# Mutating a minibinder against a TfoX N-terminal domain

The target is a TfoX N-terminal domain-containing protein from Gammaproteobacteria.

Target sequence: MRVKSSLVIYVSEQLGFLGRISNRAIFGGVGIFCEERLLGIVFEEVLYLHTDKINIADYESRGMPQFKPYPNAFDLTTDHHRVPVEVVQDPEQLKSWGQRSLTASIESARAKQLAGIERVRHLKRKRKKKTPHRG

Starting binder: SEQYERLERFMRLAAEWAIKEGSKEATKLVNKLLNAALDFLGEDPELYTFDDFIEDTREEFGGVDFDDLEEWIEEQ

Predicted starting complex, target first:
Amino acid sequence: MRVKSSLVIYVSEQLGFLGRISNRAIFGGVGIFCEERLLGIVFEEVLYLHTDKINIADYESRGMPQFKPYPNAFDLTTDHHRVPVEVVQDPEQLKSWGQRSLTASIESARAKQLAGIERVRHLKRKRKKKTPHRG
Amino acid sequence: SEQYERLERFMRLAAEWAIKEGSKEATKLVNKLLNAALDFLGEDPELYTFDDFIEDTREEFGGVDFDDLEEWIEEQ
């Protein structure tokens, strides 16, 4: 078992009501997934959550920056914004903001999954051709 | 996993390439790739590999800049 930061453990516990939470190391941080969907990222002890037009105003009004995994690449940004410390520290607010980010992630993933339906079929075709078991 | 390591190497090098090119076009391409890479992390690597990610993004975002990026990465 990997040793996880206390922030990753705390966030994963608080957001567990949304579904099965898992963690994976990504881009020098830890991705927080709900089922198969990236919900947020913990990077350098800071939580970022997925944002879109339905929830981004709460972040922007508080001046919360986007997650930038490559800060020297001037305009490379992500659809994840830093969560205000007061939200992280208040379980009820964290749960509320997490729910809204899950909604945003689902809608973003649905659009991409429609484009990826052909990719899934391609993968299934590949697997059928390559996977007769030989032992 | 190996798929994750390949993705991270690809994205780190793509970011370096965008800096080297210094153009809005290169930055736009790599930004699209970065956000697609975040979606890749939610895929089952037994069903959707890094090679599939590259093929799909080349199909969706391909062009001279994507070709230049891939060639540059191969030289690193």

All structures and binding effects here are computed predictions, not measurements.

## Step 1: Leu41Val

Is it true that Leu41Val leaves binding unaffected?

Result: No, predicted binding rises. On binder helix 2, valine keeps the backbone hydrogen bond to target Arg24 and packing against Phe33, trading Ile26 and Phe27 for Leu38. The binder shifts, and its Asp39 gains a hydrogen bond to target Ser108. The shorter side chain may seat the helix better. Val41 joins the working design.

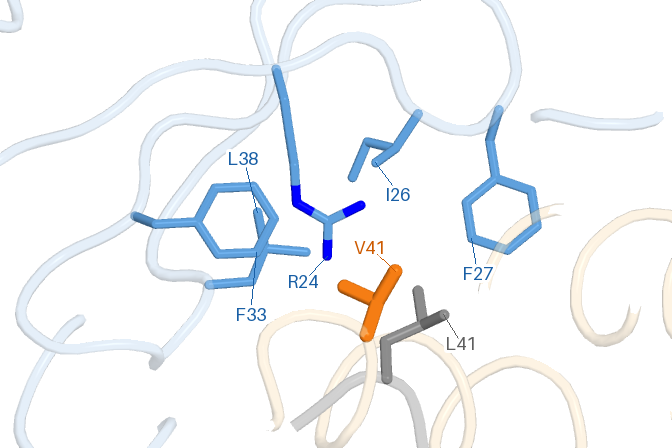
Leu41Val (old side chain gray, new orange) is shown with target Arg24, Ile26, Phe27, Phe33 and Leu38 (blue). These views use one predicted model apiece and draw its polar contacts as dashes; the description keeps to bonds found in a majority of the models.

## Step 2: Ala15Leu, Glu60Asp, Phe61Met

Should this triple mutant be considered a gain-of-binding variant?

Result: No, it loses much predicted binding and is discarded. Leu15, on helix 1, adds target Phe74 to alanine's Tyr70 contact, but binder Ile19 and Thr27 lose target Asn72, Ala73 and Asp75. Neither helix 3 replacement holds the target. Crowding at 15 is plausible, though no mutation is isolated.

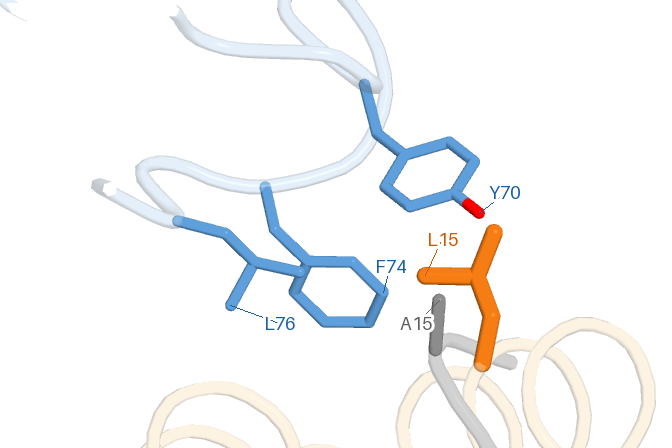
Ala15Leu appears with target Tyr70, Phe74 and Leu76.

## Step 3: Arg58Trp

True or false: Arg58Trp outperforms the working design.

Result: False, the two tie in prediction. Arginine on helix 3 has no lasting target contact. Tryptophan meets target Arg127 in a shifted pose, without evident benefit, so Arg58 stays.

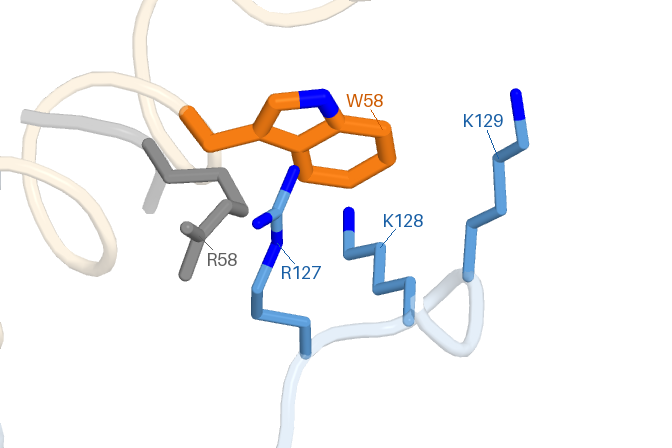
Arg58Trp appears with target Arg127, Lys128 and Lys129.

## Step 4: Met11Phe, Leu38Gly, Asp39Gln

Where does this variant land relative to the working design?

Result: On par in predicted binding. Phe11 keeps target Tyr70 but loses Phe27, Gly38 gives up leucine's packing, and Gln39 loses the salt bridge to target Lys112. New hydrogen bonds to target Arg24 and Asp79 in the shifted pose may compensate. None is kept.

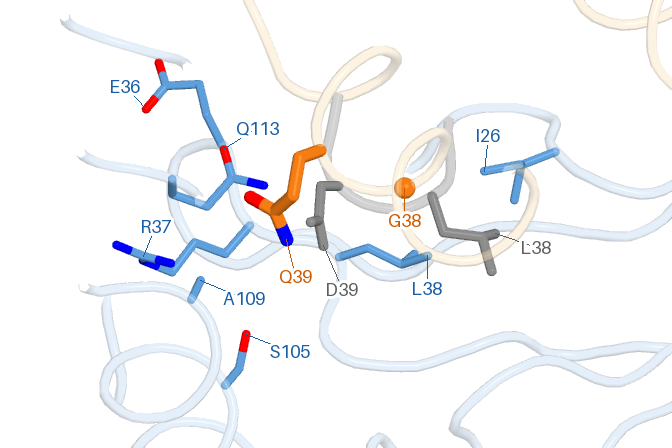
Leu38Gly and Asp39Gln appear with target Ile26, Glu36, Arg37 and Leu38.

## Step 5: Gly42Lys

Does Gly42Lys leave affinity intact?

Result: No, predicted affinity drops sharply. Like glycine at this helix 2 position, lysine only grazes target Arg24, Phe33 and Glu36. The binder moves, losing the hydrogen bond to target Ser108 and packing against Thr78 and Asp79. Positive charge near target arginines may be unwelcome. Gly42 stays.

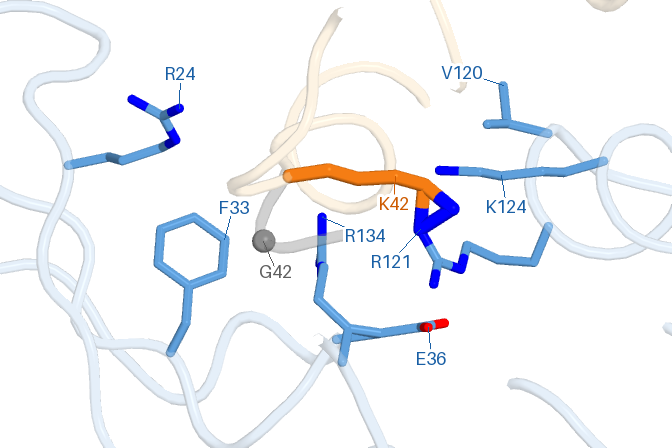
Gly42Lys appears with target Arg24, Phe33 and Glu36.

## Step 6: Val30Pro

Evaluate Val30Pro: better binder, worse binder, or equivalent?

Result: Equivalent, as modelled. Proline loosens helix 2's contact with target Leu76, but binder Leu34 picks that residue up, perhaps compensating. Val30 stays.

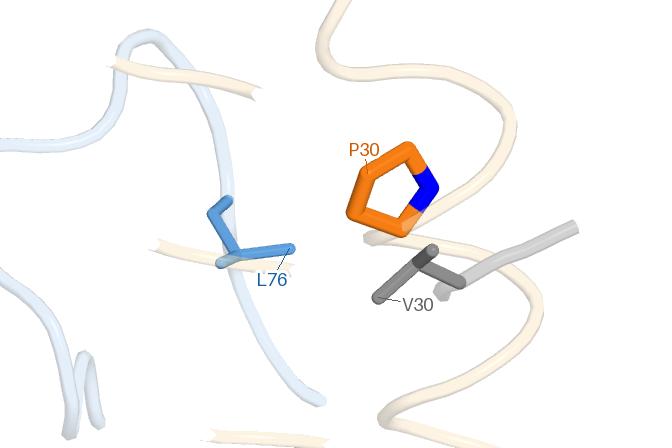
Val30Pro appears with target Leu76.

## Step 7: Ile19Leu

Is it true that Ile19Leu leaves binding unaffected?

Result: Yes, essentially, in the prediction. Isoleucine on helix 1 rests against target Asn72 and Ala73, whereas leucine merely brushes Asn72 after a shift. That packing seems to matter little. The mutation is dropped.

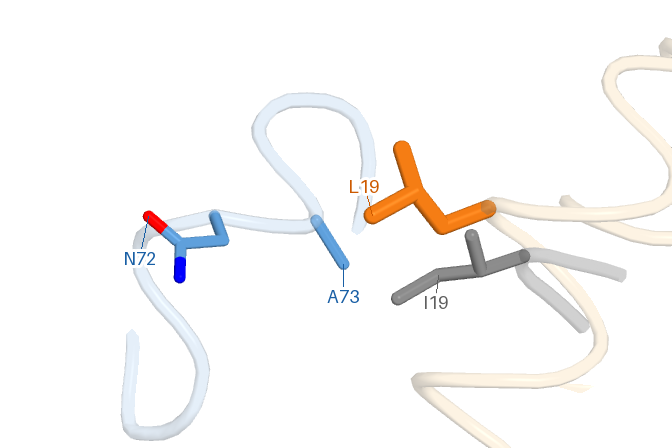
Ile19Leu appears with target Asn72 and Ala73.

## Step 8: Arg58Met

Should Arg58Met be considered a gain-of-binding variant?

Result: No, predicted binding is neutral. Neither side chain holds the target, and with tryptophan also tying, position 58 looks tolerant. Arginine stays.

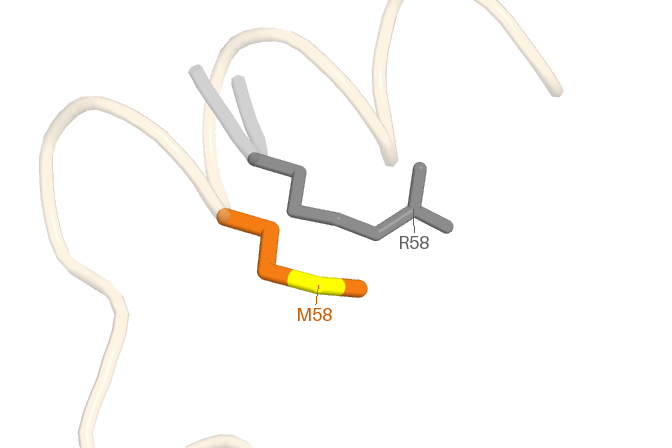
Arg58Met is shown with no target residue close enough to draw.

## Step 9: Tyr4Leu, Ile19Val, Asn35Leu

True or false: this variant outperforms the working design.

Result: True, it is predicted to bind better. On helix 1, Leu4 exchanges tyrosine's contacts with target Ile26 and Phe27 for Arg24, and Val19 retains only Ala73. On helix 2, Leu35 still lies against target Thr78 and Asp79, without asparagine's hydrogen bond. The pose changes, bringing binder Glu8 against target Ile26 and Phe27. Better seating may explain the gain, but credit cannot be divided. All three carry forward.

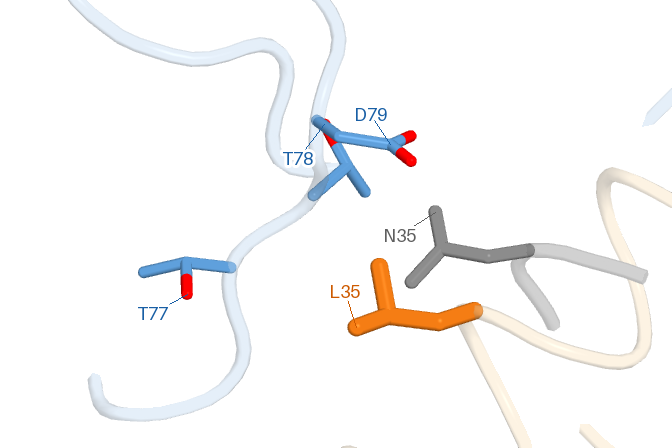
Asn35Leu appears with target Thr77, Thr78 and Asp79.

## Step 10: Asn31Gln

Where does Asn31Gln land relative to the working design?

Result: Level with it in prediction. The longer amide on helix 2 keeps its contacts with target Leu76 and the Thr77 backbone and adds a hydrogen bond to Thr77's side chain. Binder Thr27 loses target Asp75, possibly cancelling any benefit. Asn31 stays.

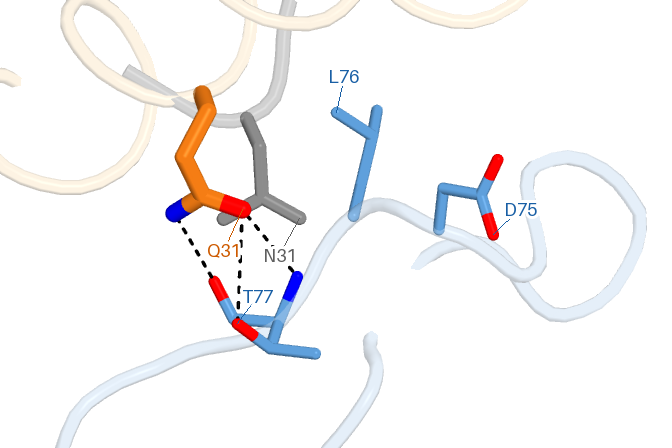
Asn31Gln appears with target Asp75, Leu76 and Thr77.

## Step 11: Glu55Asp

Does Glu55Asp leave affinity intact?

Result: Yes, predicted affinity holds. The shorter acid loses helix 3's salt bridge to target Lys124, suggesting that this pairing contributes little. Glu55 stays.

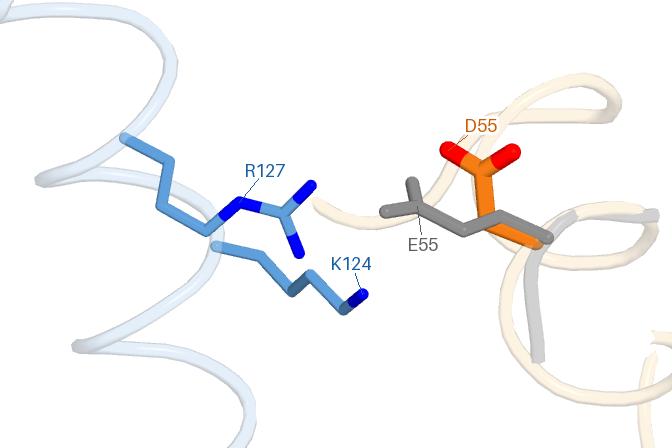
Glu55Asp appears with target Lys124 and Arg127.

## Step 12: Glu8Asn, Asn31Gln, Leu35Asn

Evaluate this combination: better, worse, or equivalent?

Result: Equivalent in predicted binding. Asn8 keeps the hydrogen bond to target Phe27's backbone and adds one to Ala25's, but stops packing against Phe27. Gln31 preserves asparagine's contacts, while Asn35 loses target Thr78 and Asp79. Binder Leu34 and Ala37 now reach Phe27, perhaps balancing the losses. None is kept.

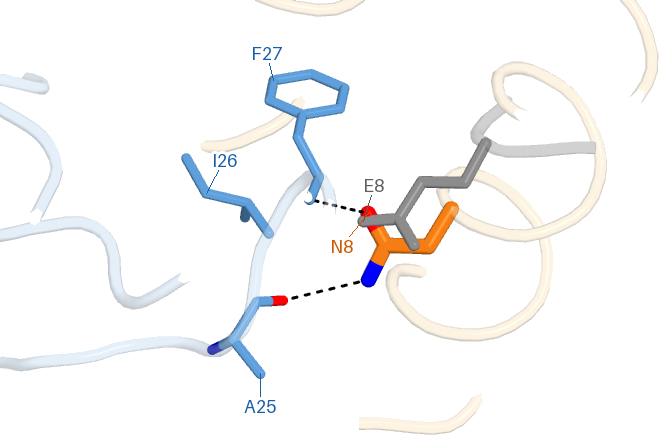
Glu8Asn appears with target Ala25, Ile26 and Phe27.

## Step 13: Leu4Lys, Glu8Gln, Glu55Tyr

Is it true that these mutations leave binding unaffected?

Result: No, predicted binding drops. Gln8 reproduces glutamate's contacts, but Lys4 loses target Arg24 and Tyr55 loses Lys124. Since that salt bridge appears dispensable in step 11, a positive charge near Arg24 is a reasonable but unproven suspect. All are discarded.

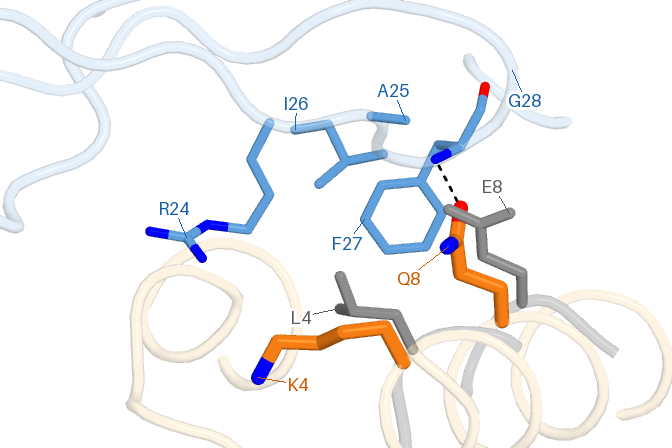
Glu8Gln and Leu4Lys appear with target Arg24, Ala25, Ile26 and Phe27.

## Step 14: Asp44Asn

Should Asp44Asn be considered a gain-of-binding variant?

Result: No, it is modelled as neutral. This binder loop position makes no lasting target contact, charged or uncharged. Asp44 stays.

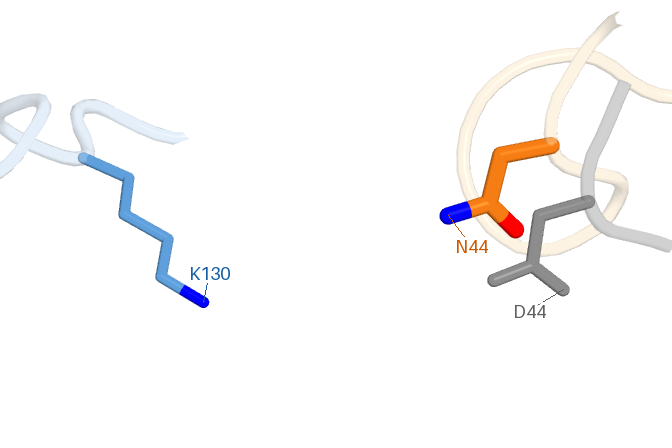
Asp44Asn appears with target Lys130.

## Step 15: Glu8Leu, Met11Val, Leu35Arg

True or false: this variant outperforms the working design.

Result: False, its predicted binding is far weaker. Leu8 cannot make glutamate's hydrogen bond to target Phe27's backbone, Val11 loses Tyr70, and Arg35 trades packing for a salt bridge with Asp79. The binder shifts off target Pro69, Ala73 and Asp75. Weakened anchoring of helix 1 may contribute, though the mutations are not separated. None is kept.

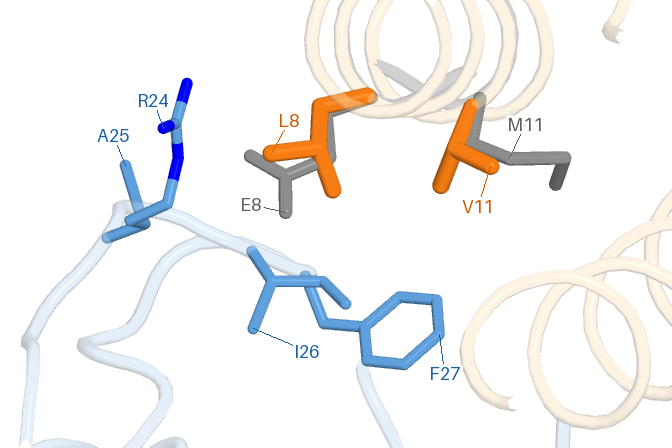
Glu8Leu and Met11Val appear with target Arg24, Ile26 and Phe27, with the old binder laid onto the new pose.

## Step 16: Ala15Glu

Where does Ala15Glu land relative to the working design?

Result: Far below it in predicted binding. Glutamate keeps target Tyr70 and adds packing and a hydrogen bond to Ala73's backbone, so lost contacts offer little explanation. Burying a larger, charged group may be costly, and a size limit would also fit step 2. Ala15 stays.

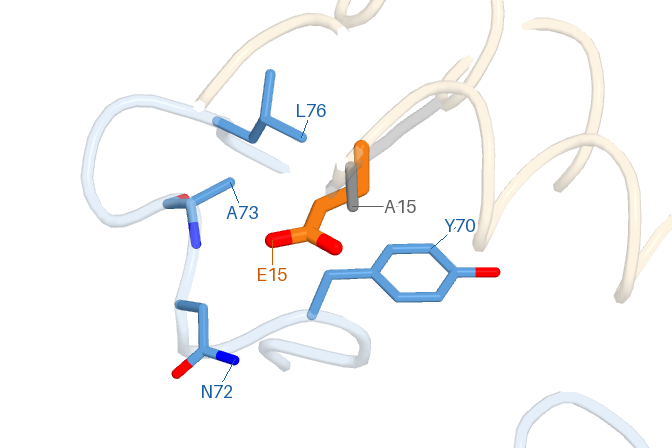
Ala15Glu appears with target Tyr70, Asn72, Ala73 and Leu76.

## Step 17: Glu60Asn

Does Glu60Asn leave affinity intact?

Result: Yes, computed affinity is about the same. Asparagine rests against target Ile117, which glutamate only grazes, and helix 3 gains contacts with target Val120, apparently worth little. Glu60 stays.

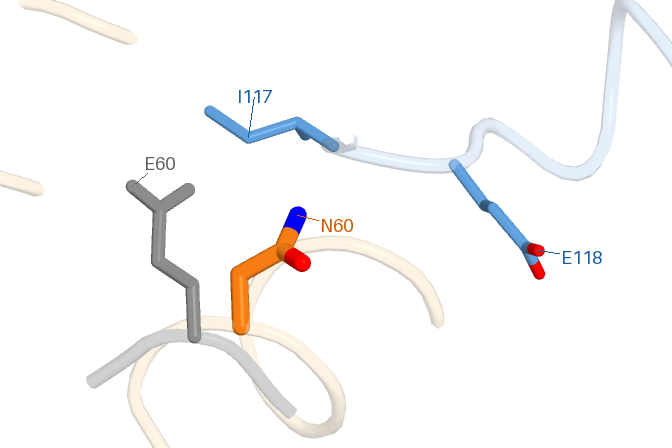
Glu60Asn appears with target Ile117 and Glu118.

## Step 18: Gly42Glu

Evaluate Gly42Glu: better, worse, or equivalent?

Result: A better binder, as predicted. Where glycine scarcely meets the target, glutamate forms a salt bridge with Arg37, a hydrogen bond to Leu38's backbone, and packing against both. Binder Leu47, Tyr48 and Asp56 gain target Arg127, Leu123 and Arg119, respectively, although binder Leu4 loses Arg24. The contrast with lysine suggests that this site prefers negative charge. Glu42 is kept.

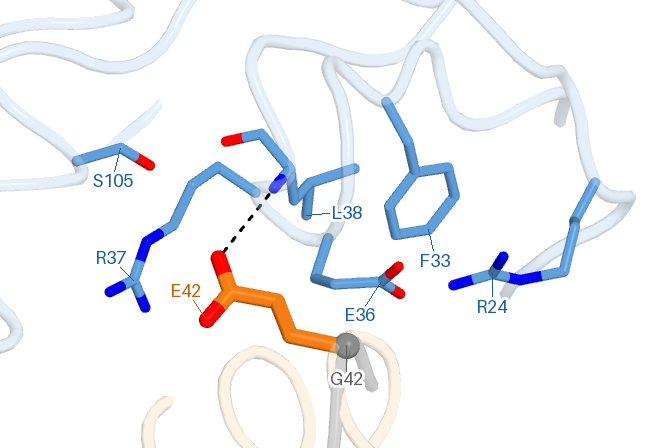
Gly42Glu appears with target Arg24, Phe33, Glu36, Arg37 and Leu38.

## The final design

The best design carries Tyr4Leu, Ile19Val, Asn35Leu, Leu41Val and Gly42Glu. It is predicted to bind far better than the starting design, with a confidently modelled interface.

Final binder: SEQLERLERFMRLAAEWAVKEGSKEATKLVNKLLLAALDFVEEDPELYTFDDFIEDTREEFGGVDFDDLEEWIEEQ

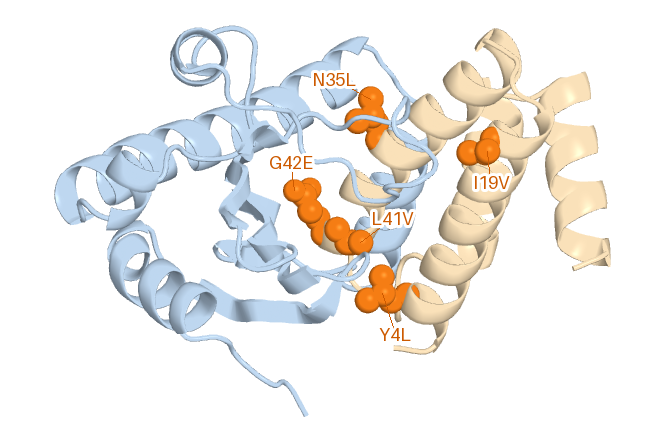
The final complex shows the target in pale blue, the binder in pale orange and the side chains that differ from the start as orange spheres.

## What this target wants

The predictions favor an interface carried by binder helices 1 and 2. The clearest preferences are valine over leucine at 41, against target Ile26, Phe27 and Phe33; glutamate at 42, paired with target Arg37; and alanine at 15, against target Tyr70.

Around these, binder Met11, Val19, Val30, Leu34, Leu35 and Leu38 supply nonpolar packing against target Phe27 and the loop from Pro69 to Thr78, though several tolerate substitution. Acids or amides at 8 and amides at 31 can hydrogen-bond to the target backbone. Binder Asp39, Glu43, Asp44, Asp52 and Glu60 pair with target lysines and arginines in the final model, although the earlier ties suggest that individual salt bridges there can be expendable.

The predictions argue against lysine at 42 and glutamate at 15. More tentatively, because these come from combined mutations, they disfavor other bulk at 15, lysine at 4 and losing the hydrogen bond at 8. Extra contacts alone, especially from helix 3, do not reliably improve predicted binding.